Designing a nanobody against a bacterial GIY-YIG domain-containing protein

A protein surface that mixes aromatic and aliphatic side chains with acidic ones poses a chemical problem: a binder has to displace water from the oily groups without leaving charges buried and unpaired. The target here, a bacterial GIY-YIG domain-containing protein, presents such a surface across its strands, helices and loops.

Target sequence: MGKTYFVYILASRKYGALYIGVTNDLVGRVYTHREELVRGQTSRYHIHSLVYFEVFEDIDEAILREKRLKKWRRAWKIELIEQGNPEWTDLYPELAAHW

The starting binder is a 126-residue nanobody: AVQLQASGGGFVQPGGSLRLSCAASGFNFRLSAMGWFRQAPGKEREFVSAIIVILNTTYYADSVKGRFTISRDNSKNTVYLQMNSLRAEDTATYYCARGNYSSILSFRRGGGVDVWGQGTQVTVSS

A model of the two together, with the target as the first chain:
């Protein structure tokens, strides 16, 4: 029985500031960002909307993906988000309500 | 009650096309991994395709890649499997399946499914 990991992207608004992270608890980690319970870039710039995520079973693969995405050009990150979420809808309320 | 209703099967000549539909109810469609499996007589059920609905991220078995396309319609809580260039070896009962979005990688190994639909028969005859 393997664990599940997520690489995720937060945004301050459509085409706003982006934050990329990795976690084993997507809903819980995004909650802490939204409530600004952790000092850092997301609380300073109000980067709270969950706009994208990917699922992994291997922590090393997830960490590697997170590191690659952080180095991507902004335009490539935007293209990645818009492939499945062209309106940058915040995914968090739906995930939190049904988990 | 959680339900998956698959439809669209039938008889088709080699090289033909069919589109399967799977209507879903009783769970949050957008937070699902939805997929298709198939089982030919005398064989094990095998993975065909899957989608993470909320992100429209798709996965395919190597045997169908390039010929089959999975898609979804959020307004109808429905996933589709467009099957083109059909071959005799595609003959099987096709099953729609659902799991949590986080279980999508397990689908490829035959796990992570928490709801199965009734099958729809696809027959490709020469």
């Amino acid at each position: 029985m393997g664990k599940t990991y997520f690489v995720y992207i937060l945004a301050s608004r459509k085409y706003g500031a982006l934050y990329i992270g990795v976690t084993n608890d997507l809903v819980g980690r995004v909650y802490t960002h939204r409530e600004e319970l952790v000092r850092g870039q997301t609380s300073r710039y109000h980067i709270h909307s969950l706009v994208y995520f990917e699922v992994f079973e291997d922590i090393d693969e997830a960490i590697l993906r997170e590191k690659r995405l952080k180095k991507w050009r902004r335009a490539w990150k935007i293209e990645l988000i818009e492939q499945g979420n062209p309106e940058w809808t915040d995914l968090y309320p739906e995930l939190a309500a049904h988990w | 009650a959680v339900q998956l209703q698959a439809s669209g099967g039938g008889f088709v000549q080699p090289g033909g096309s069919l589109r399967l539909s799977c209507a879903a109810s009783g769970f949050n469609f957008r937070l699902s991994a939805m997929g298709w499996f198939r089982q030919a007589p005398g064989k094990e059920r095998e993975f065909v395709s899957a989608i993470i609905v909320i992100l429209n991220t798709t996965y395919y078995a190597d045997s169908v890649k390039g010929r089959f396309t999975i898609s979804r319609d959020n307004s109808k809580n429905t996933v589709y499997l467009q099957m083109n260039s059909l071959r005799a070896e595609d003959t099987a009962t096709y099953y729609c399946a659902r799991g949590n979005y986080s279980s999508i990688l397990s689908f490829r190994r035959g796990g992570g499914v928490d709801v199965w639909g009734q099958g729809t028969q696809v027959t490709v005859s020469s």

Residues are numbered sequentially along each chain, not by an antibody scheme. All structures and binding changes are computed predictions, unconfirmed by measurement. Each design is made from, and compared with, the best one so far, called the baseline.

1. Problem: Could L105F in CDR3 give the binder a tighter hold on the target? Solution: No, a looser hold is predicted. The leucine rests against target F56, whereas the phenylalanine design has no reliable binding pose. The ring may be hard to accommodate in this version of the binder, but there are no new contacts to confirm that.

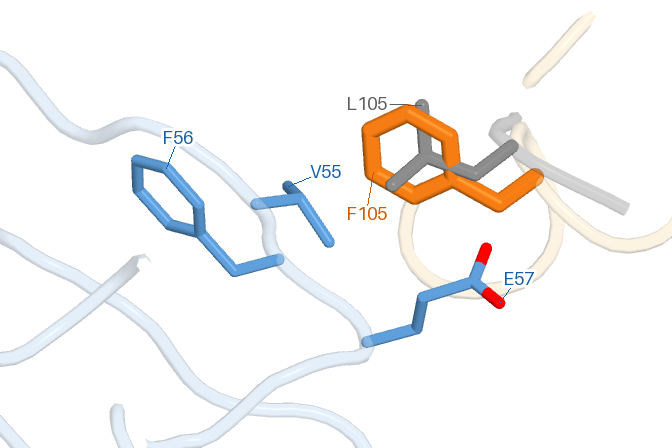
L105F is shown with the old side chain in gray, the new one in orange, and target V55, F56 and E57 in blue. Each close-up shows one of several predicted models, with close polar atoms joined by dashes; the description keeps to bonds found in a majority of the models.

2. Problem: What is the binding outcome of T57I in CDR2? Solution: A predicted improvement. Threonine makes no consistent contact, while isoleucine brushes target Y52 and F53. Trading a hydroxyl for hydrocarbon plausibly suits these aromatic neighbors, although the contact is light and binder N28 loses its hydrogen bond and packing with target H98. T57I joins the baseline.

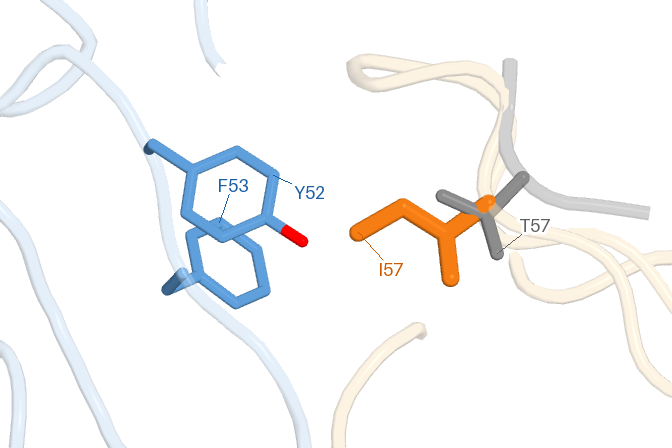
T57I is shown with target Y52 and F53.

3. Problem: Does L31H in CDR1 make this a weaker binder? Solution: Yes, it is predicted to be far weaker. Leucine lies against target E94, L95 and H98, and with histidine the binder cannot be placed confidently. A rigid, polar ring may fit poorly against this part of the target.

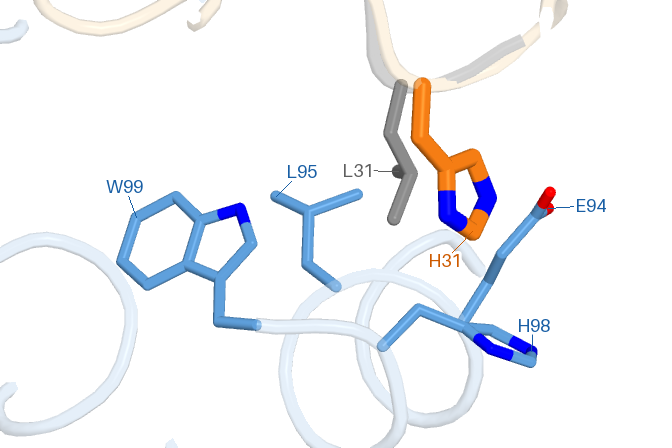
L31H is overlaid on the earlier pose, with target E94, L95, H98 and W99.

4. Problem: Could L105N tighten the binder's hold? Solution: No, the modelled hold is much looser. In this baseline, the CDR3 leucine lies along target V55, F56 and E57. Asparagine is similar in size but yields no dependable pose, which suggests that a polar amide is a poor partner for this largely nonpolar stretch.

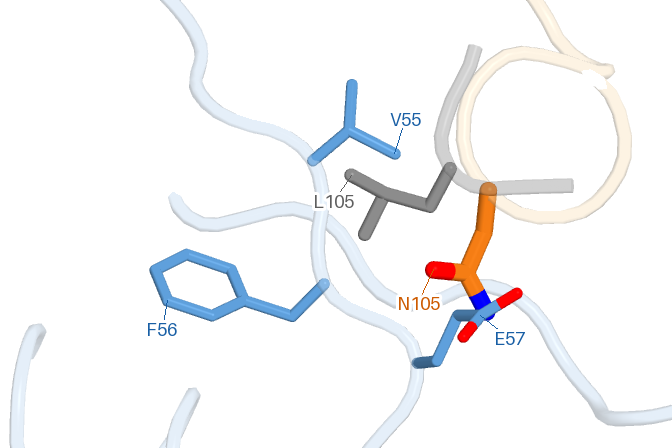
L105N is overlaid on the earlier pose, with target V55, F56 and E57.

5. Problem: What happens to binding with L31F+I52T, in CDR1 and CDR2? Solution: A reduction is predicted, along with a different pose. Binder F31 keeps the leucine's contacts with target L95 and H98, loses E94, and reaches F53 and W99. Binder I52 grazes target F53 and V55, whereas T52 only grazes G84. The new aromatic contacts may come at the cost of a better overall fit, but neither substitution can be blamed individually.

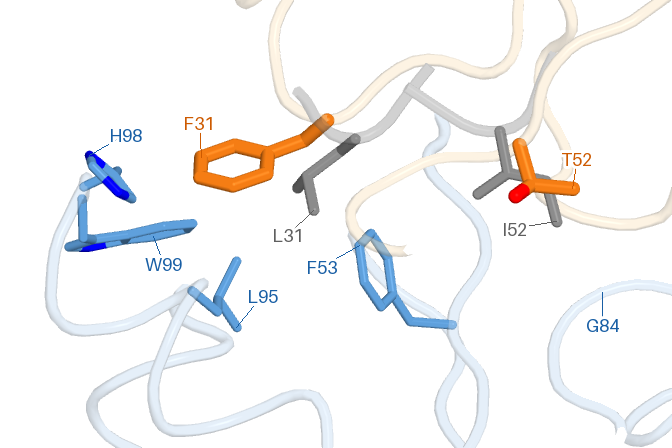
L31F+I52T is shown with the old binder laid onto the new pose, beside target F53, G84, L95, H98 and W99.

6. Problem: Is the binder weaker with L55K in CDR2? Solution: Yes, much weaker in the prediction. Leucine nestles against target Y52, F53 and L91, while the lysine design finds no convincing pose. A likely reason is the cost of taking a charged amine out of water and placing it among hydrophobic side chains.

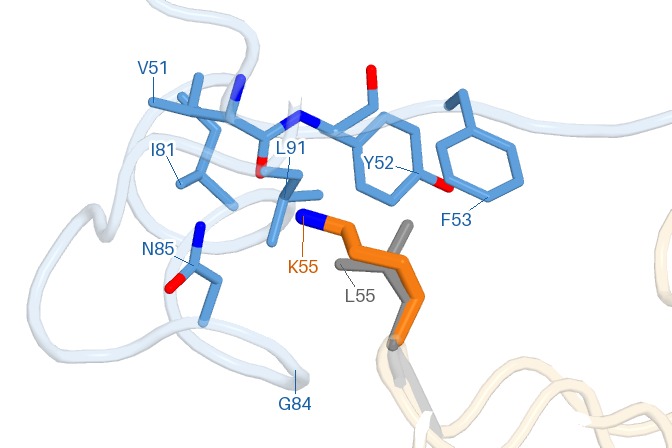
L55K is overlaid on the earlier pose, with target residues including Y52, F53 and L91.

7. Problem: Could R30Y+N56F give a firmer grip on the target? Solution: No, a far looser grip is expected. Binder R30 in CDR1 packs against target E94 and forms a salt bridge with it, while binder N56 in CDR2 has no steady partner. The new design cannot be positioned reliably. Neutral tyrosine cannot replace the charge pair, which may matter, but the two substitutions are not separated here.

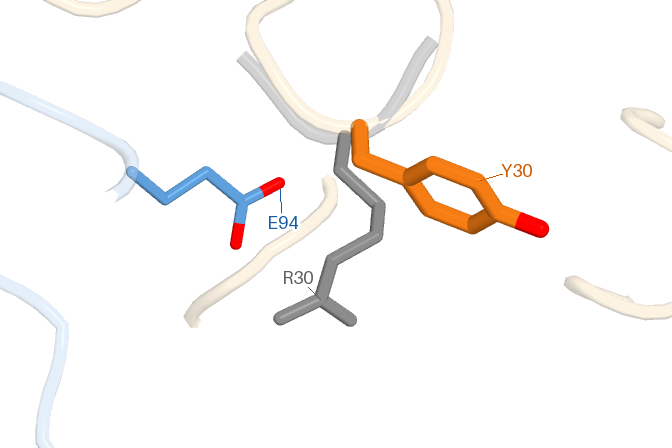
R30Y is overlaid on the earlier pose, with target E94.

8. Problem: What is the binding outcome of R30Y+L55M? Solution: A large predicted reduction, with no trustworthy pose. The design removes both the arginine paired with target E94 and the leucine seated on target Y52, F53 and L91. Lost charge pairing, altered packing or both could be responsible.

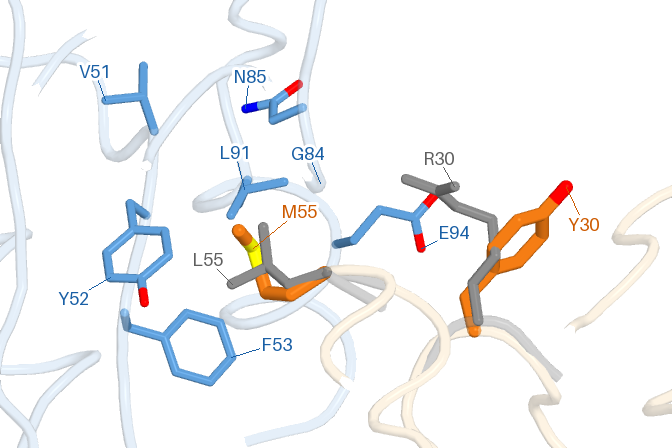
R30Y+L55M is shown with target residues including Y52, F53, L91 and E94.

9. Problem: Does I52N+Y59K in CDR2 weaken the binder? Solution: Yes, computed binding is far weaker. Binder I52 lightly touches target F53 and V55, and binder Y59 just reaches V55. With both replaced, the pose becomes uncertain. Such faint contacts hardly explain so large a loss, though adding an amide and a charge beside a hydrophobic patch may be costly.

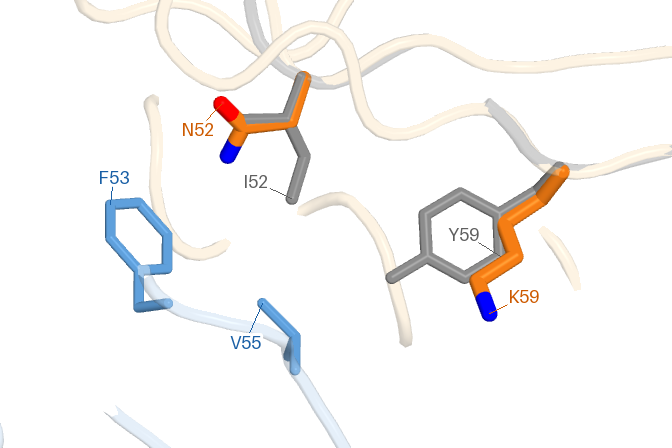
I52N+Y59K is overlaid on the earlier pose, with target F53 and V55.

10. Problem: Could L55Y give the binder a tighter hold? Solution: No, the predicted hold is much looser. The leucine's packing against target Y52, F53 and L91 gives way to an unresolved pose. Aromatic neighbors do not guarantee room for another ring, and tyrosine may be too bulky or too polar at its tip.

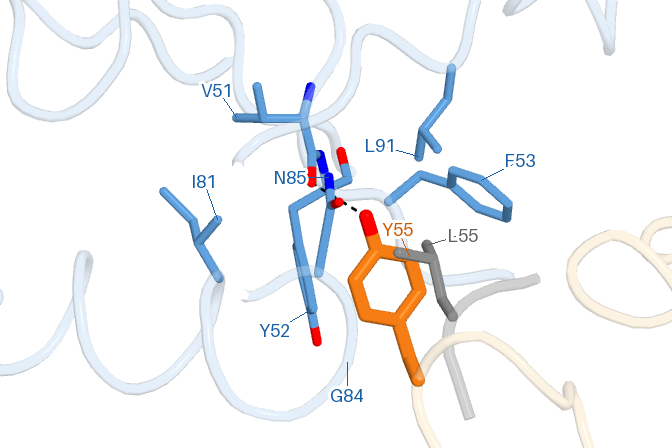
L55Y is shown with target residues including Y52, F53, I81 and L91.

11. Problem: What does L55M alone do to binding? Solution: It brings a large predicted reduction. Methionine is hydrophobic and close to leucine in size, yet no credible pose replaces the leucine's fit against target Y52, F53 and L91. Together with the lysine and tyrosine results, this suggests that leucine's branched shape matters. L55M is also enough to account for a loss like that in design 8, leaving the effect of R30Y unknown.

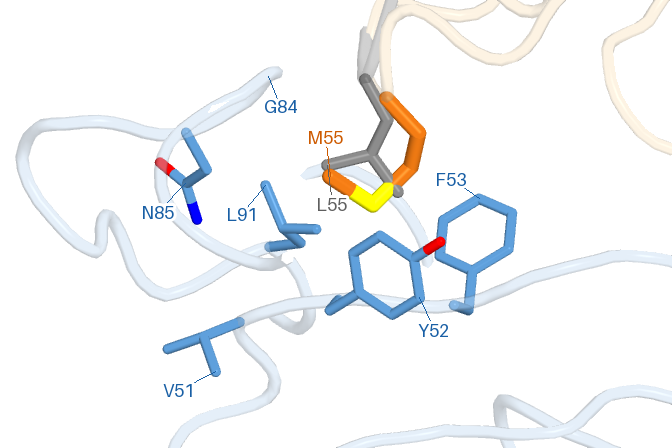
L55M is shown with target residues including Y52, F53 and L91.

12. Problem: Does N28S in CDR1 make a weaker binder? Solution: Yes, a far weaker one is predicted. In this baseline, asparagine only skims target E94 and H98, yet serine leaves the binder without a reliable placement. The contacts do not explain the size of the loss. One possibility is that asparagine helps shape the loop.

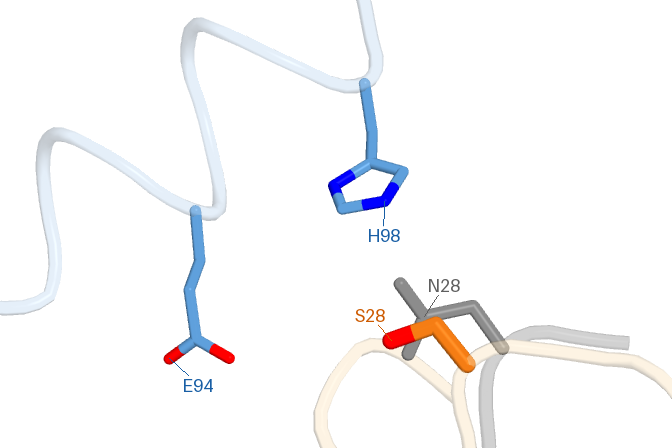
N28S is shown with target E94 and H98.

13. Problem: Could I54D+L105F strengthen the binder's hold? Solution: No, the computed hold is far looser, and no pose is well supported. Binder I54 in CDR2 sits against target F53 and L91, and binder L105 against target V55, F56 and E57. Burying aspartate's charge on a hydrophobic surface is a plausible penalty, but this pair does not isolate it.

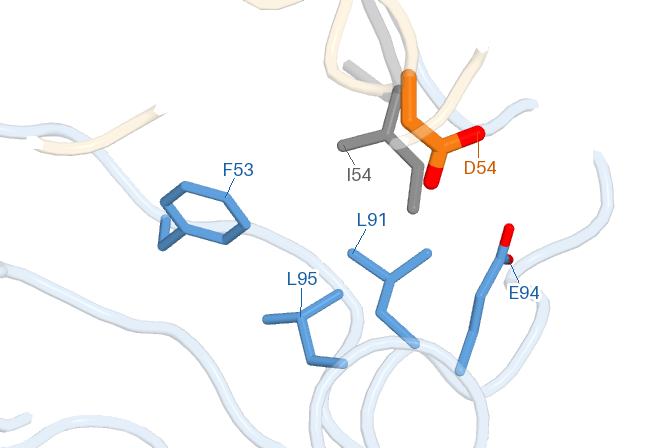
I54D is overlaid on the earlier pose, with target F53, L91, E94 and L95.

14. Problem: What is the binding outcome of L31G? Solution: A large predicted improvement. Leucine presses against target E94, L95 and H98, while glycine makes only glancing contact with E94 and L95. The gains appear elsewhere: binder N28 forms a hydrogen bond to the backbone of target E94 and packs against W99, and binder I54 reaches target L95. Removing the side chain may give CDR1 the room or flexibility to settle closer, consistent with the poorer designs carrying histidine or phenylalanine here. The baseline now contains T57I+L31G.

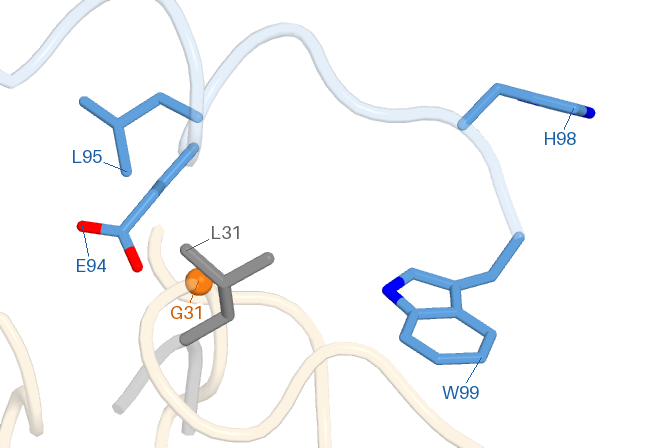
L31G is shown with target E94, L95, H98 and W99.

15. Problem: Is binding weaker with Y101R+S102D in CDR3? Solution: Yes, it is predicted to be much weaker. Binder Y101 contacts target F6, L26, F53 and L95, and binder S102 also leans on F6. The new design has no dependable pose. Two charged side chains probably suit this hydrophobic cluster poorly, though their separate effects are unknown.

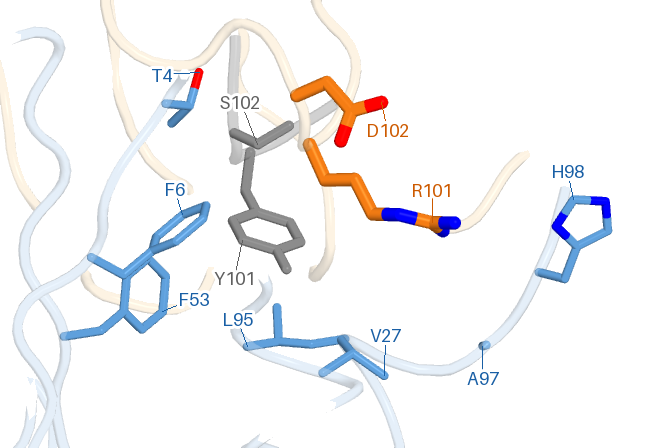
Y101R+S102D is overlaid on the earlier pose, with target residues including F6, F53 and L95.

16. Problem: Could Y101A give a tighter hold on the target? Solution: No, the modelled hold is far looser, and the pose changes. Of the tyrosine's partners, alanine keeps only target F53, losing F6, L26 and L95. Since no charge is introduced, the result suggests that the large ring itself is valuable, spanning the target's strands and helices as a methyl group cannot.

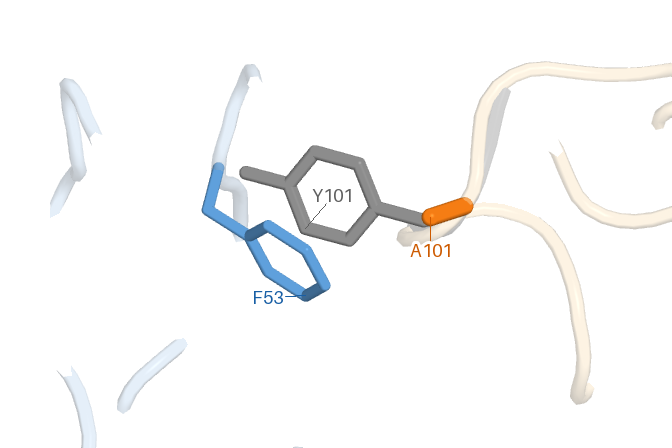
Y101A is shown with the old binder laid onto the new pose, beside target F53.

17. Problem: How does binding respond to L105F+G112D in CDR3? Solution: An improvement is predicted. Binder F105 keeps the leucine's contacts with target V55, F56 and E57 and adds T4, while binder position 112 makes no steady contact before or after. Elsewhere, binder I52 and I57 gain packing against target V55 and F53, respectively, and the backbone of binder S102 forms a hydrogen bond to target T4. In exchange, binder Y101, S102 and I104 lose their respective packing against target F53, F6 and V55. L105F alone fares worse in design 1, so the reversal could reflect G112D, the T57I+L31G background or both. Both substitutions enter the baseline.

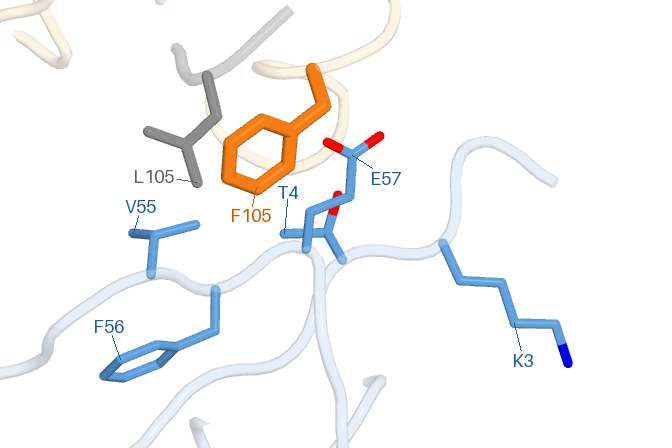
L105F is shown with target K3, T4, V55, F56 and E57.

18. Problem: Does I54W in CDR2 make this a weaker binder? Solution: Yes, far weaker by prediction. Isoleucine packs against target F53, L91 and L95. Tryptophan keeps the two leucines, adds target T89 and a hydrogen bond to E94, but loses F53. Binder N100 also gains contact with target W99. These added contacts do not account for the loss, which may come from leaving F53 or from strain around the bulky ring.

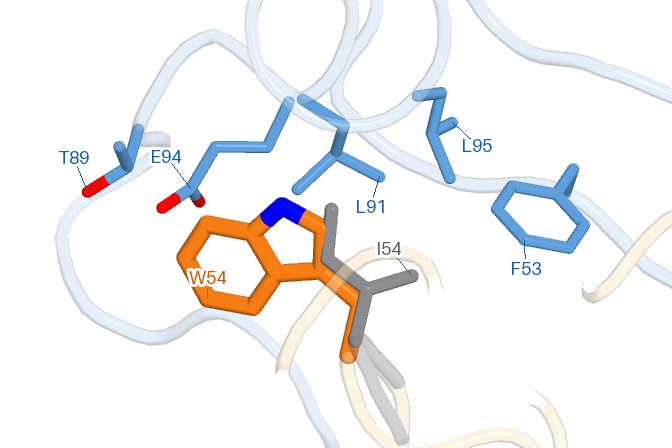
I54W is shown with target F53, T89, L91, E94 and L95.

The best design overall is design 17, carrying L31G+T57I+L105F+G112D. It is predicted to bind far better than the starting nanobody, and its interface is modelled with confidence.

Final sequence: AVQLQASGGGFVQPGGSLRLSCAASGFNFRGSAMGWFRQAPGKEREFVSAIIVILNITYYADSVKGRFTISRDNSKNTVYLQMNSLRAEDTATYYCARGNYSSIFSFRRGGDVDVWGQGTQVTVSS

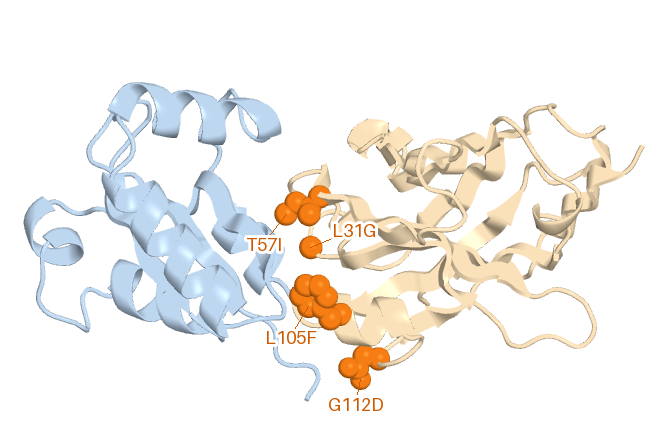
The whole final complex is shown with the target in pale blue, the binder in pale orange, and side chains that differ from the start as orange spheres.

The predictions favor a binder that covers the target's hydrophobic patch with closely fitting nonpolar side chains. In CDR2, binder I52, I54, L55 and I57 all meet target F53, and between them reach Y52, V55, L91 and L95. Branched aliphatic residues suit these positions, especially leucine at 55. In CDR3, the favored residues are a large aromatic Y101 against target F6 and L95, and a hydrophobic residue at binder position 105 along target V55 to E57. Phenylalanine there is favored only in the design that also has L31G, T57I and G112D.

Around this core, the best predicted interface keeps salt bridges from binder R30 to target E94 and from binder R109 to target E57, plus a hydrogen bond from the backbone of binder S102 to target T4. In CDR1, the predictions favor glycine at 31 and asparagine at 28, with N28 bonding to the backbone of target E94 and joining binder F27 against target W99. They argue against placing charged or small polar side chains on the hydrophobic patch, trimming binder Y101, or putting rings at binder positions 31, 54 and 55, even where a larger residue makes new contacts.